The target is the archaeal 50S ribosomal protein L24.

Target sequence: MSIKPKKQRKAQSQAPAHKRSEAIVSPLSKELRSRHKRRNIRLIVGDKVKVMRGSMKGKSGVVRTVKVKDQKVLIEGIDRGKKDGSRALIPLHPSNLQIIDIKLDDKLRIKRK

Starting binder sequence: DFEMELRRIIEYARSKGFSEKQIEYYVSYAARRTGFDFDNYSEEDASFYLDILRIIVEKALNQ

In silico complex, binder last:
């Protein structure tokens, strides 16, 4: 009388991840758009970005961590103080970022699709 | 599918002289750069990860 699906319990944690089409895509700067002939690319660790909106607007830095499931990006140097005196990187949404320098600018990364 | 494509990239790297340790490093490095989760990914995440891994392997061959 055992009914059961075992693999489905793992899939429960996977369900949000398949909605990632807009998660880690950021617009390129004007210079990069004209050079690579596209408006947006999927972001990776190592790219340099500038914050275009929000409380951290105007700050820039190198992407330290990409959190695909959370749709958040952590940027080196964009942090806030915690009660214990340490600093925590502020999670930012990629739609609020502009890519100003890219790494791995190979055609596969920058492909037209 | 993802596992087949990943095996093809690994076999390609091995045929070019990469040690198993180097291959393991690049597979892990690509996952870190893309935020890829081997236990929880979409097909689009997998496609992007594989593209980045291919780029990393090719760049390593040119060094």
């Amino acid at each position: 009388m055992s009914i059961k699906p075992k693999k489905q319990r793992k899939a429960q944690s996977q369900a949000p991840a398949h909605k990632r089409s807009e998660a880690i895509v950021s617009p390129l700067s004007k210079e990069l758009r004209s050079r690579h002939k596209r408006r947006n690319i999927r972001l990776i660790v190592g790219d340099k970005v500038k914050v275009m909106r929000g409380s951290m607007k105007g700050k820039s830095g190198v992407v330290r961590t990409v959190k695909v499931k959370d749709q958040k990006v952590l940027i080196e140097g964009i942090d806030r103080g915690k009660k214990d005196g340490s600093r925590a990187l502020i999670p930012l949404h990629p739609s609020n970022l502009q890519i100003i320098d890219i790494k791995l600018d190979d055609k596969l990364r920058i492909k037209r699709k | 599918d993802f596992e087949m494509e990943l095996r093809r990239i690994i076999e390609y790297a091995r045929s070019k002289g990469f040690s198993e340790k180097q291959i393991e490093y690049y597979v892990s490095y690509a996952a870190r750069r893309t935020g890829f989760d081997f236990d929880n990914y979409s097909e689009e995440d997998a496609s992007f990860y594989l593209d980045i891994l291919r780029i990393i392997v090719e760049k390593a061959l040119n060094q």

None of these binders was made or assayed, so every structure and every effect on binding is a prediction.

The first mutant, p.Asn40Gly, ranked about level with the starting design. Asn40, in a binder loop, had rested against target Lys69, which glycine only grazed. That contact apparently contributed little, and the starting design remained the current lead.

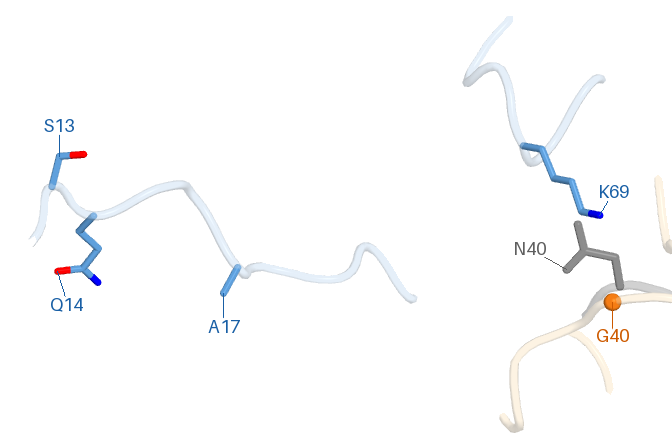
p.Asn40Gly with target Ser13, Gln14, Ala17 and Lys69, showing the old side chain in gray, the new one in orange and target residues in blue. Here and below, any dashes link polar atoms that lie close in one sampled model; the text follows the consensus of the predictions, so the two can differ.

The mutation p.Ile55Lys was predicted to weaken binding sharply. Ile55, in the binder's third helix, had nestled against target Leu104, Asp106, Leu108 and Arg109, whereas the mutant could not be placed reliably. A charged lysine probably suited the two leucines poorly, even with an aspartate nearby.

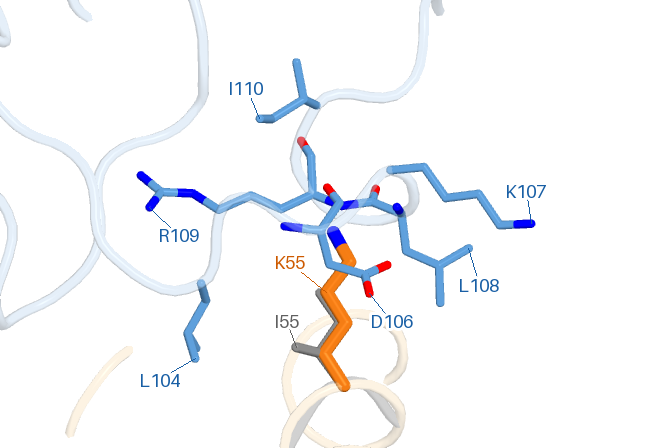
p.Ile55Lys overlaid on the earlier pose, with target Leu104, Asp106, Leu108 and Arg109.

With p.Tyr25Ser, the computed effect was neutral. Neither side chain at this second-helix position made lasting contact with the target, which may be why the ring was dispensable. The mutation was not kept.

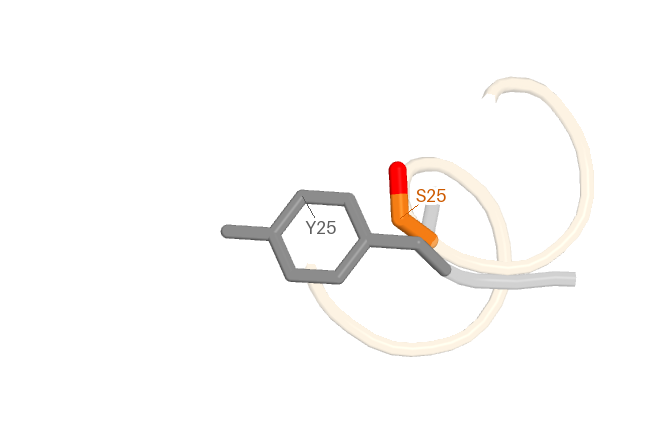
p.Tyr25Ser, with no target residue close enough to draw.

Combining p.Tyr25Arg and p.Glu58Arg gave a predicted gain. Position 25 stayed clear of the interface. In the third helix, Glu58 had lacked a regular partner, but Arg58 formed a salt bridge with target Asp106 and lay against target Leu108. Placing a positive charge near that aspartate was the likelier explanation, although neither mutation was tried alone. Both were carried into the current lead.

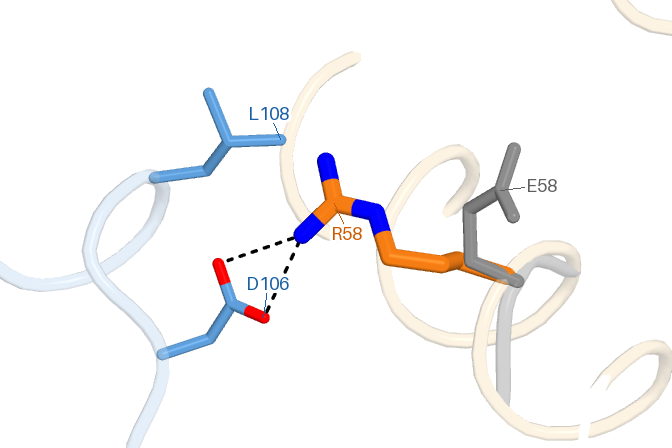
p.Glu58Arg with target Asp106 and Leu108, the old binder overlaid on the new pose.

Next, p.Tyr41Phe ranked higher than the current lead and replaced it. The binder's loop residue Tyr41 had touched target Ala11, while Phe41, lacking the hydroxyl, had no persistent target contact. The binder also shifted on the target, but the contacts at this position did not explain the gain.

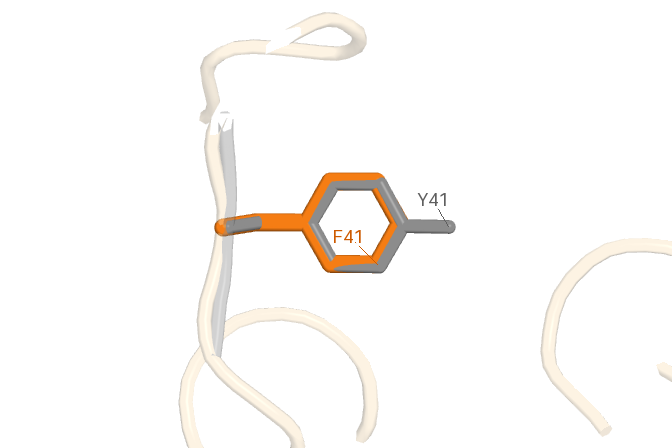
p.Tyr41Phe, with the old binder overlaid on the new pose and no target residue within drawing range.

Restoring the tyrosine through p.Phe41Tyr, together with p.Ala46Gly in the third helix, left predicted binding essentially unchanged. Neither position engaged the target consistently before or after. The pose moved, costing binder Ser47 a backbone hydrogen bond to target Arg112 and binder Ile52 its contact with target Ile44. The tie suggested that phenylalanine's advantage depended on context, and the current lead kept Phe41 and Ala46.

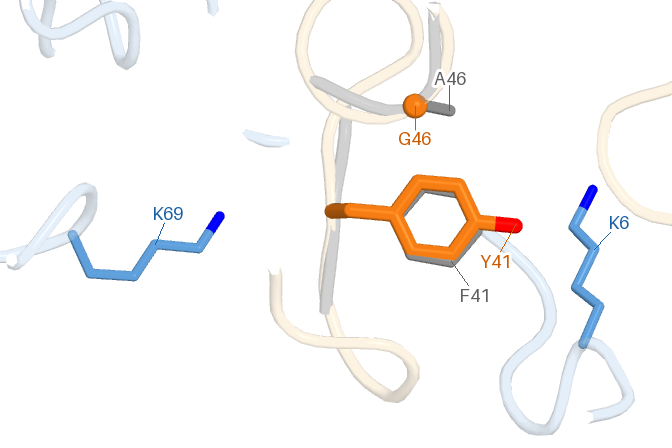
p.Phe41Tyr and p.Ala46Gly with target Lys6 and Lys69, the old binder overlaid on the new pose.

Introducing p.Arg58Pro was computed to be highly unfavorable. The salt bridge to target Asp106 disappeared, proline found no partner, and the binder adopted a different pose. Proline lacks the backbone NH that a helix uses for hydrogen bonding, so distortion of the third helix may have compounded the lost charge.

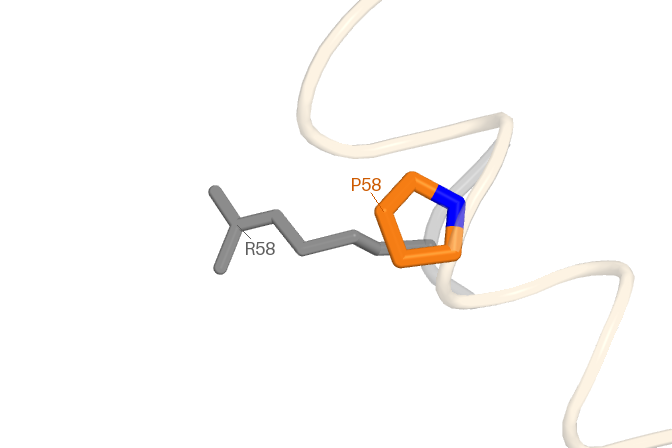
p.Arg58Pro, with the old binder overlaid on the new pose and no target residue near enough to show.

The double mutant p.Glu44Asp with p.Arg58His ranked far lower. Binder Glu44, early in the third helix, had brushed target Arg42 and Arg112, and the shorter aspartate reached only Arg42. Histidine, shorter than arginine and mostly uncharged, did not hold the bridge to target Asp106. Binder Ser47 and Phe48 also lost hold of target Arg112, and a new salt bridge from binder Asp51 to target Lys111 evidently did not compensate. Either mutation could have contributed.

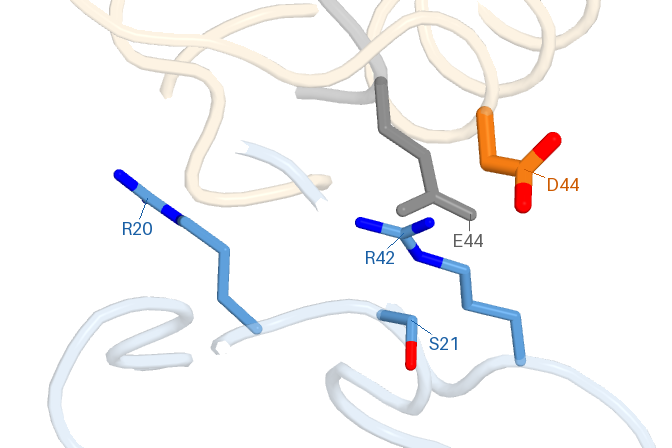
p.Glu44Asp with target Arg20, Ser21 and Arg42.

A large predicted loss followed p.Phe48Tyr. The ring of Phe48, in the third helix, had sat against target Arg42, Ile44 and Arg112, and the mutant yielded no dependable model of the complex. Tyrosine adds only a hydroxyl, so the site may have lacked either room or a hydrogen-bonding partner for it.

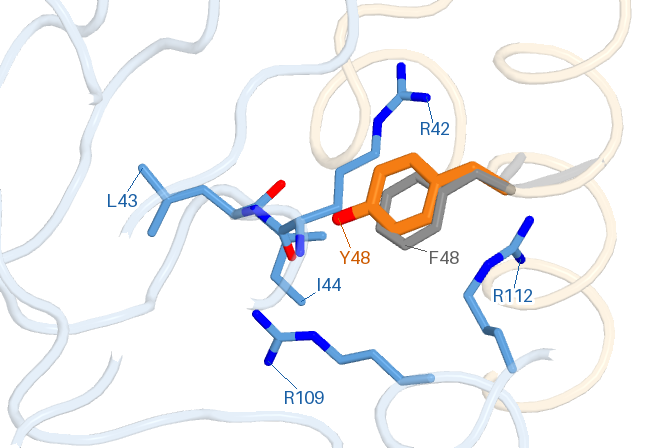
p.Phe48Tyr overlaid on the earlier pose, with target Arg42, Ile44 and Arg112.

Together, p.Thr34Tyr and p.Asp51Glu were predicted to weaken binding greatly. Thr34, in the second helix, had skimmed target Ile44, Val66 and Val68, while Asp51, in the third, had touched target Leu108 and paired with target Arg112. The mutant's placement was uncertain. A bulky tyrosine might have crowded the interface, or the longer glutamate might have misplaced its charge, and the two effects could not be separated.

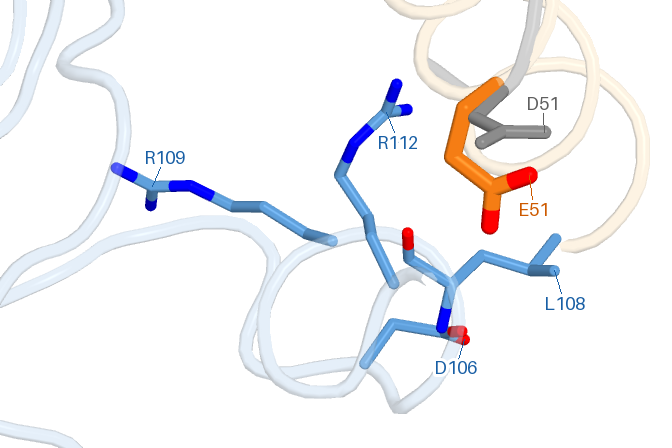
p.Asp51Glu overlaid on the earlier pose, with target Asp106, Leu108, Arg109 and Arg112.

In the first helix, p.Lys16Gln made no appreciable difference to the ranking. Neither residue maintained contact with the target, so this charge seemed to matter little. The current lead retained lysine.

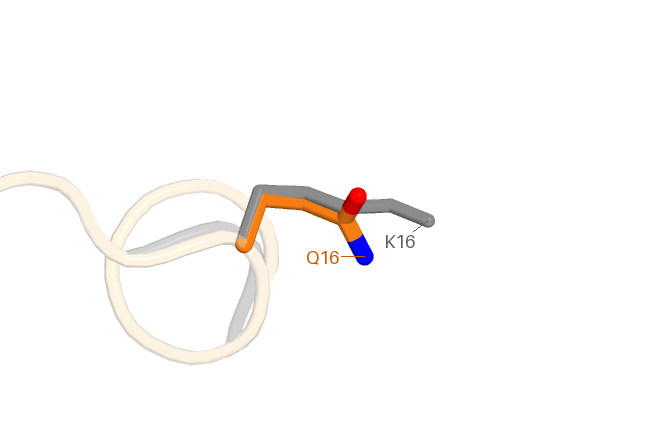
p.Lys16Gln, with the old binder overlaid on the new pose and no target residue in range.

Pairing p.Arg32Tyr with p.Ile55Arg was computed to be strongly unfavorable, and no trustworthy pose emerged. Arg32, in the second helix, had only glanced against target Val45, whereas Ile55 had occupied the patch around target Leu104 and Leu108. The earlier lysine mutant made a charge at position 55 the main suspect, though the tyrosine could not be cleared.

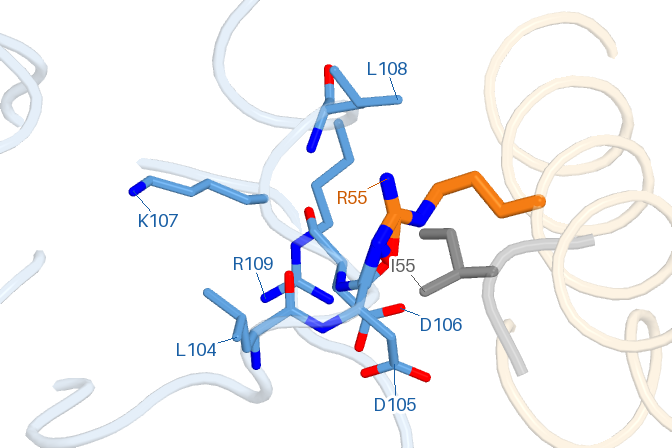
p.Ile55Arg with target Leu104, Asp106, Leu108 and Arg109.

The combination of p.Glu43Asn and p.Phe48Asp ranked much lower, again without a well-defined binding position. Glu43, in the third helix, had made no lasting target contact, so suspicion fell on the loss of Phe48. Aspartate might seem a good match for target Arg42 and Arg112, but it could not supply the broad nonpolar surface that had met them and target Ile44.

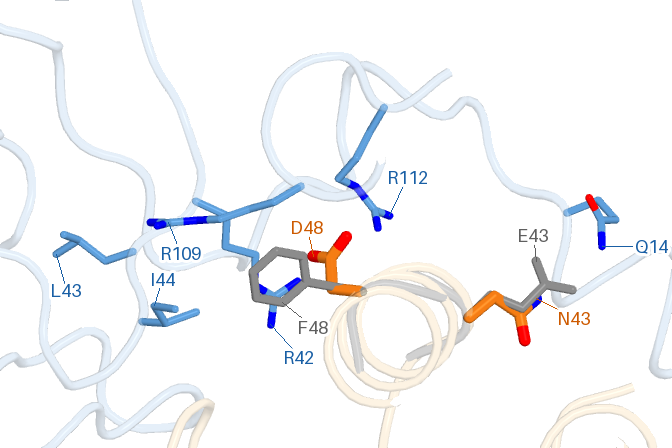
p.Phe48Asp and p.Glu43Asn overlaid on the earlier pose, with target Arg42, Ile44 and Arg112.

For p.Glu44Ile with p.Arg58Glu, the result was a predicted loss. The binder shifted, and its new isoleucine met target Ser21 instead of brushing target Arg42 and Arg112. Glu58 could not replace the salt bridge, having the same charge as target Asp106. Binder Ser47 and Phe48 again let go of target Arg112, while binder Asp51 picked up target Lys111. The result fitted a preference for arginine at position 58 without isolating it.

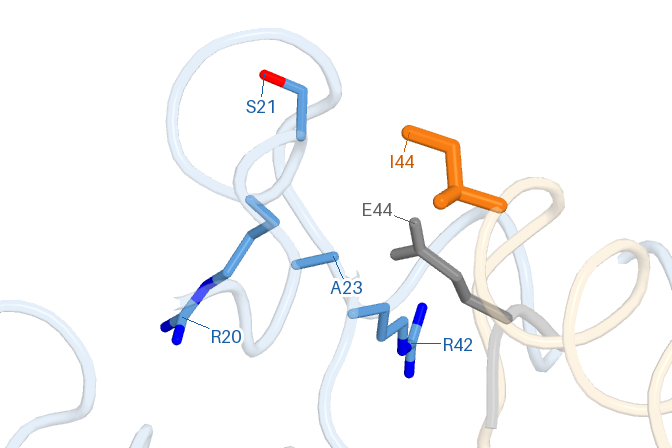
p.Glu44Ile with target Arg20, Ser21, Ala23 and Arg42.

The mutation p.Ser47Trp was predicted to weaken binding substantially. Ser47, in the third helix, had made two hydrogen bonds with target Arg112, one involving backbone. Tryptophan instead leaned on target Ala17 and His18 in a different pose, suggesting that the large ring could not be accommodated in the original arrangement.

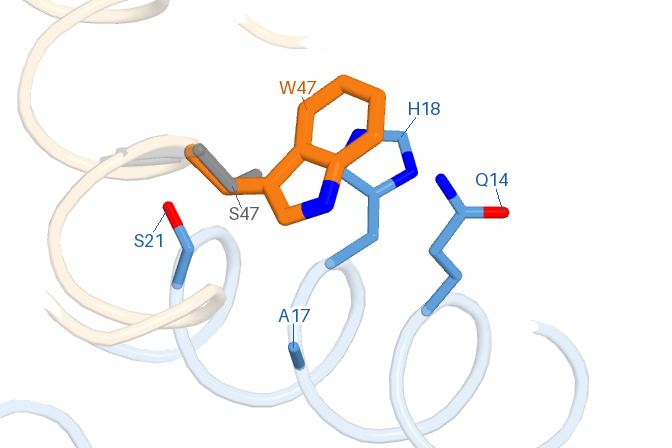
p.Ser47Trp with target Gln14, Ala17, His18 and Ser21, the old binder overlaid on the new pose.

With p.Glu43Asp and p.Phe48Tyr, the binder ranked far below the current lead and could not be positioned with confidence. Glu43 had been clear of the interface, while Phe48 had contacted target Arg42, Ile44 and Arg112. The tyrosine alone had already caused a large predicted loss, and shortening the acid at position 43 did not rescue it.

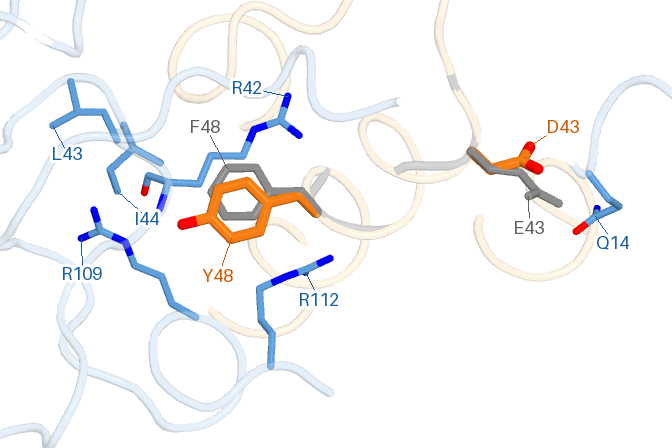
p.Phe48Tyr and p.Glu43Asp overlaid on the earlier pose, with target Arg42, Ile44 and Arg112.

The substitution p.Ser47Glu was computed to be unfavorable. Although glutamate might have paired with target Arg112, it made no sustained contact and forfeited the serine's hydrogen bonds. Binder Phe48 and Asp51 lost that arginine too, despite new contacts from binder Arg33 to target Ile44 and from Asp51 to target Lys111. As with tryptophan, a larger side chain seemed to disturb the group around Arg112.

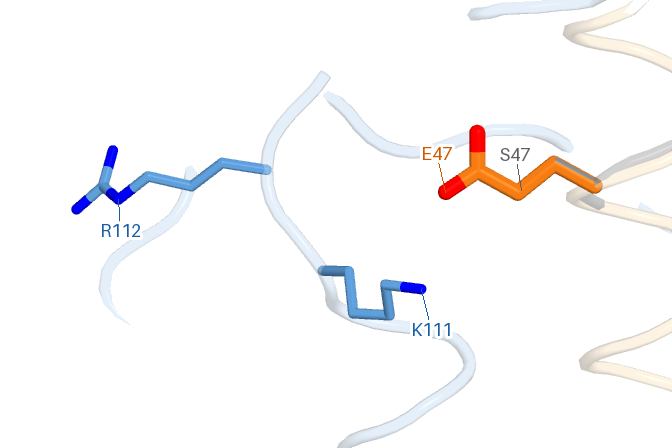
p.Ser47Glu with target Lys111 and Arg112.

The best design overall carried p.Tyr25Arg, p.Tyr41Phe and p.Glu58Arg. It ranked far higher than the starting binder and had a confidently predicted interface.

Final binder sequence: DFEMELRRIIEYARSKGFSEKQIERYVSYAARRTGFDFDNFSEEDASFYLDILRIIVRKALNQ

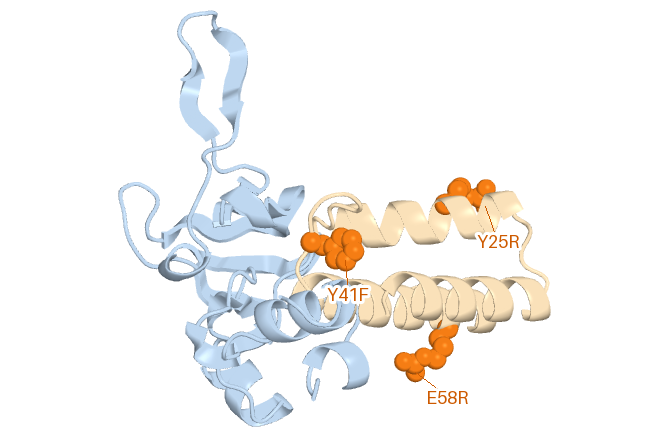
The final complex, with the target in pale blue, the binder in pale orange and the side chains that differ from the start as orange spheres.

Against this target, the predictions favored an interface carried mainly by the binder's third helix. Its nonpolar anchors were Phe48, against target Arg42, Ile44 and Arg112, and Ile55, against the patch around target Leu104 and Leu108. Around them, the favored polar residues were a small hydrogen-bonding serine at 47 and an aspartate at 51, both for target Arg112, and an arginine at 58 for target Asp106.

Other binder contacts were modelled but never tested by mutation. Arg33 hydrogen-bonded to the backbone of target Val45, Asp45 paired with target Arg42, and Ile52 met target Ile44, Leu104 and Arg109. Arg54 and Lys59 lay against target Leu108 and Leu104, respectively.

The predictions argued against a positive charge at binder position 55, tyrosine at 48, larger side chains at 47 and proline at 58. Aspartate at 48 and histidine or glutamate at 58 also looked unfavorable, though only in double mutants. Positions 16, 25 and 40 tolerated the changes tried, while Phe41 was favored for reasons the contacts left unexplained.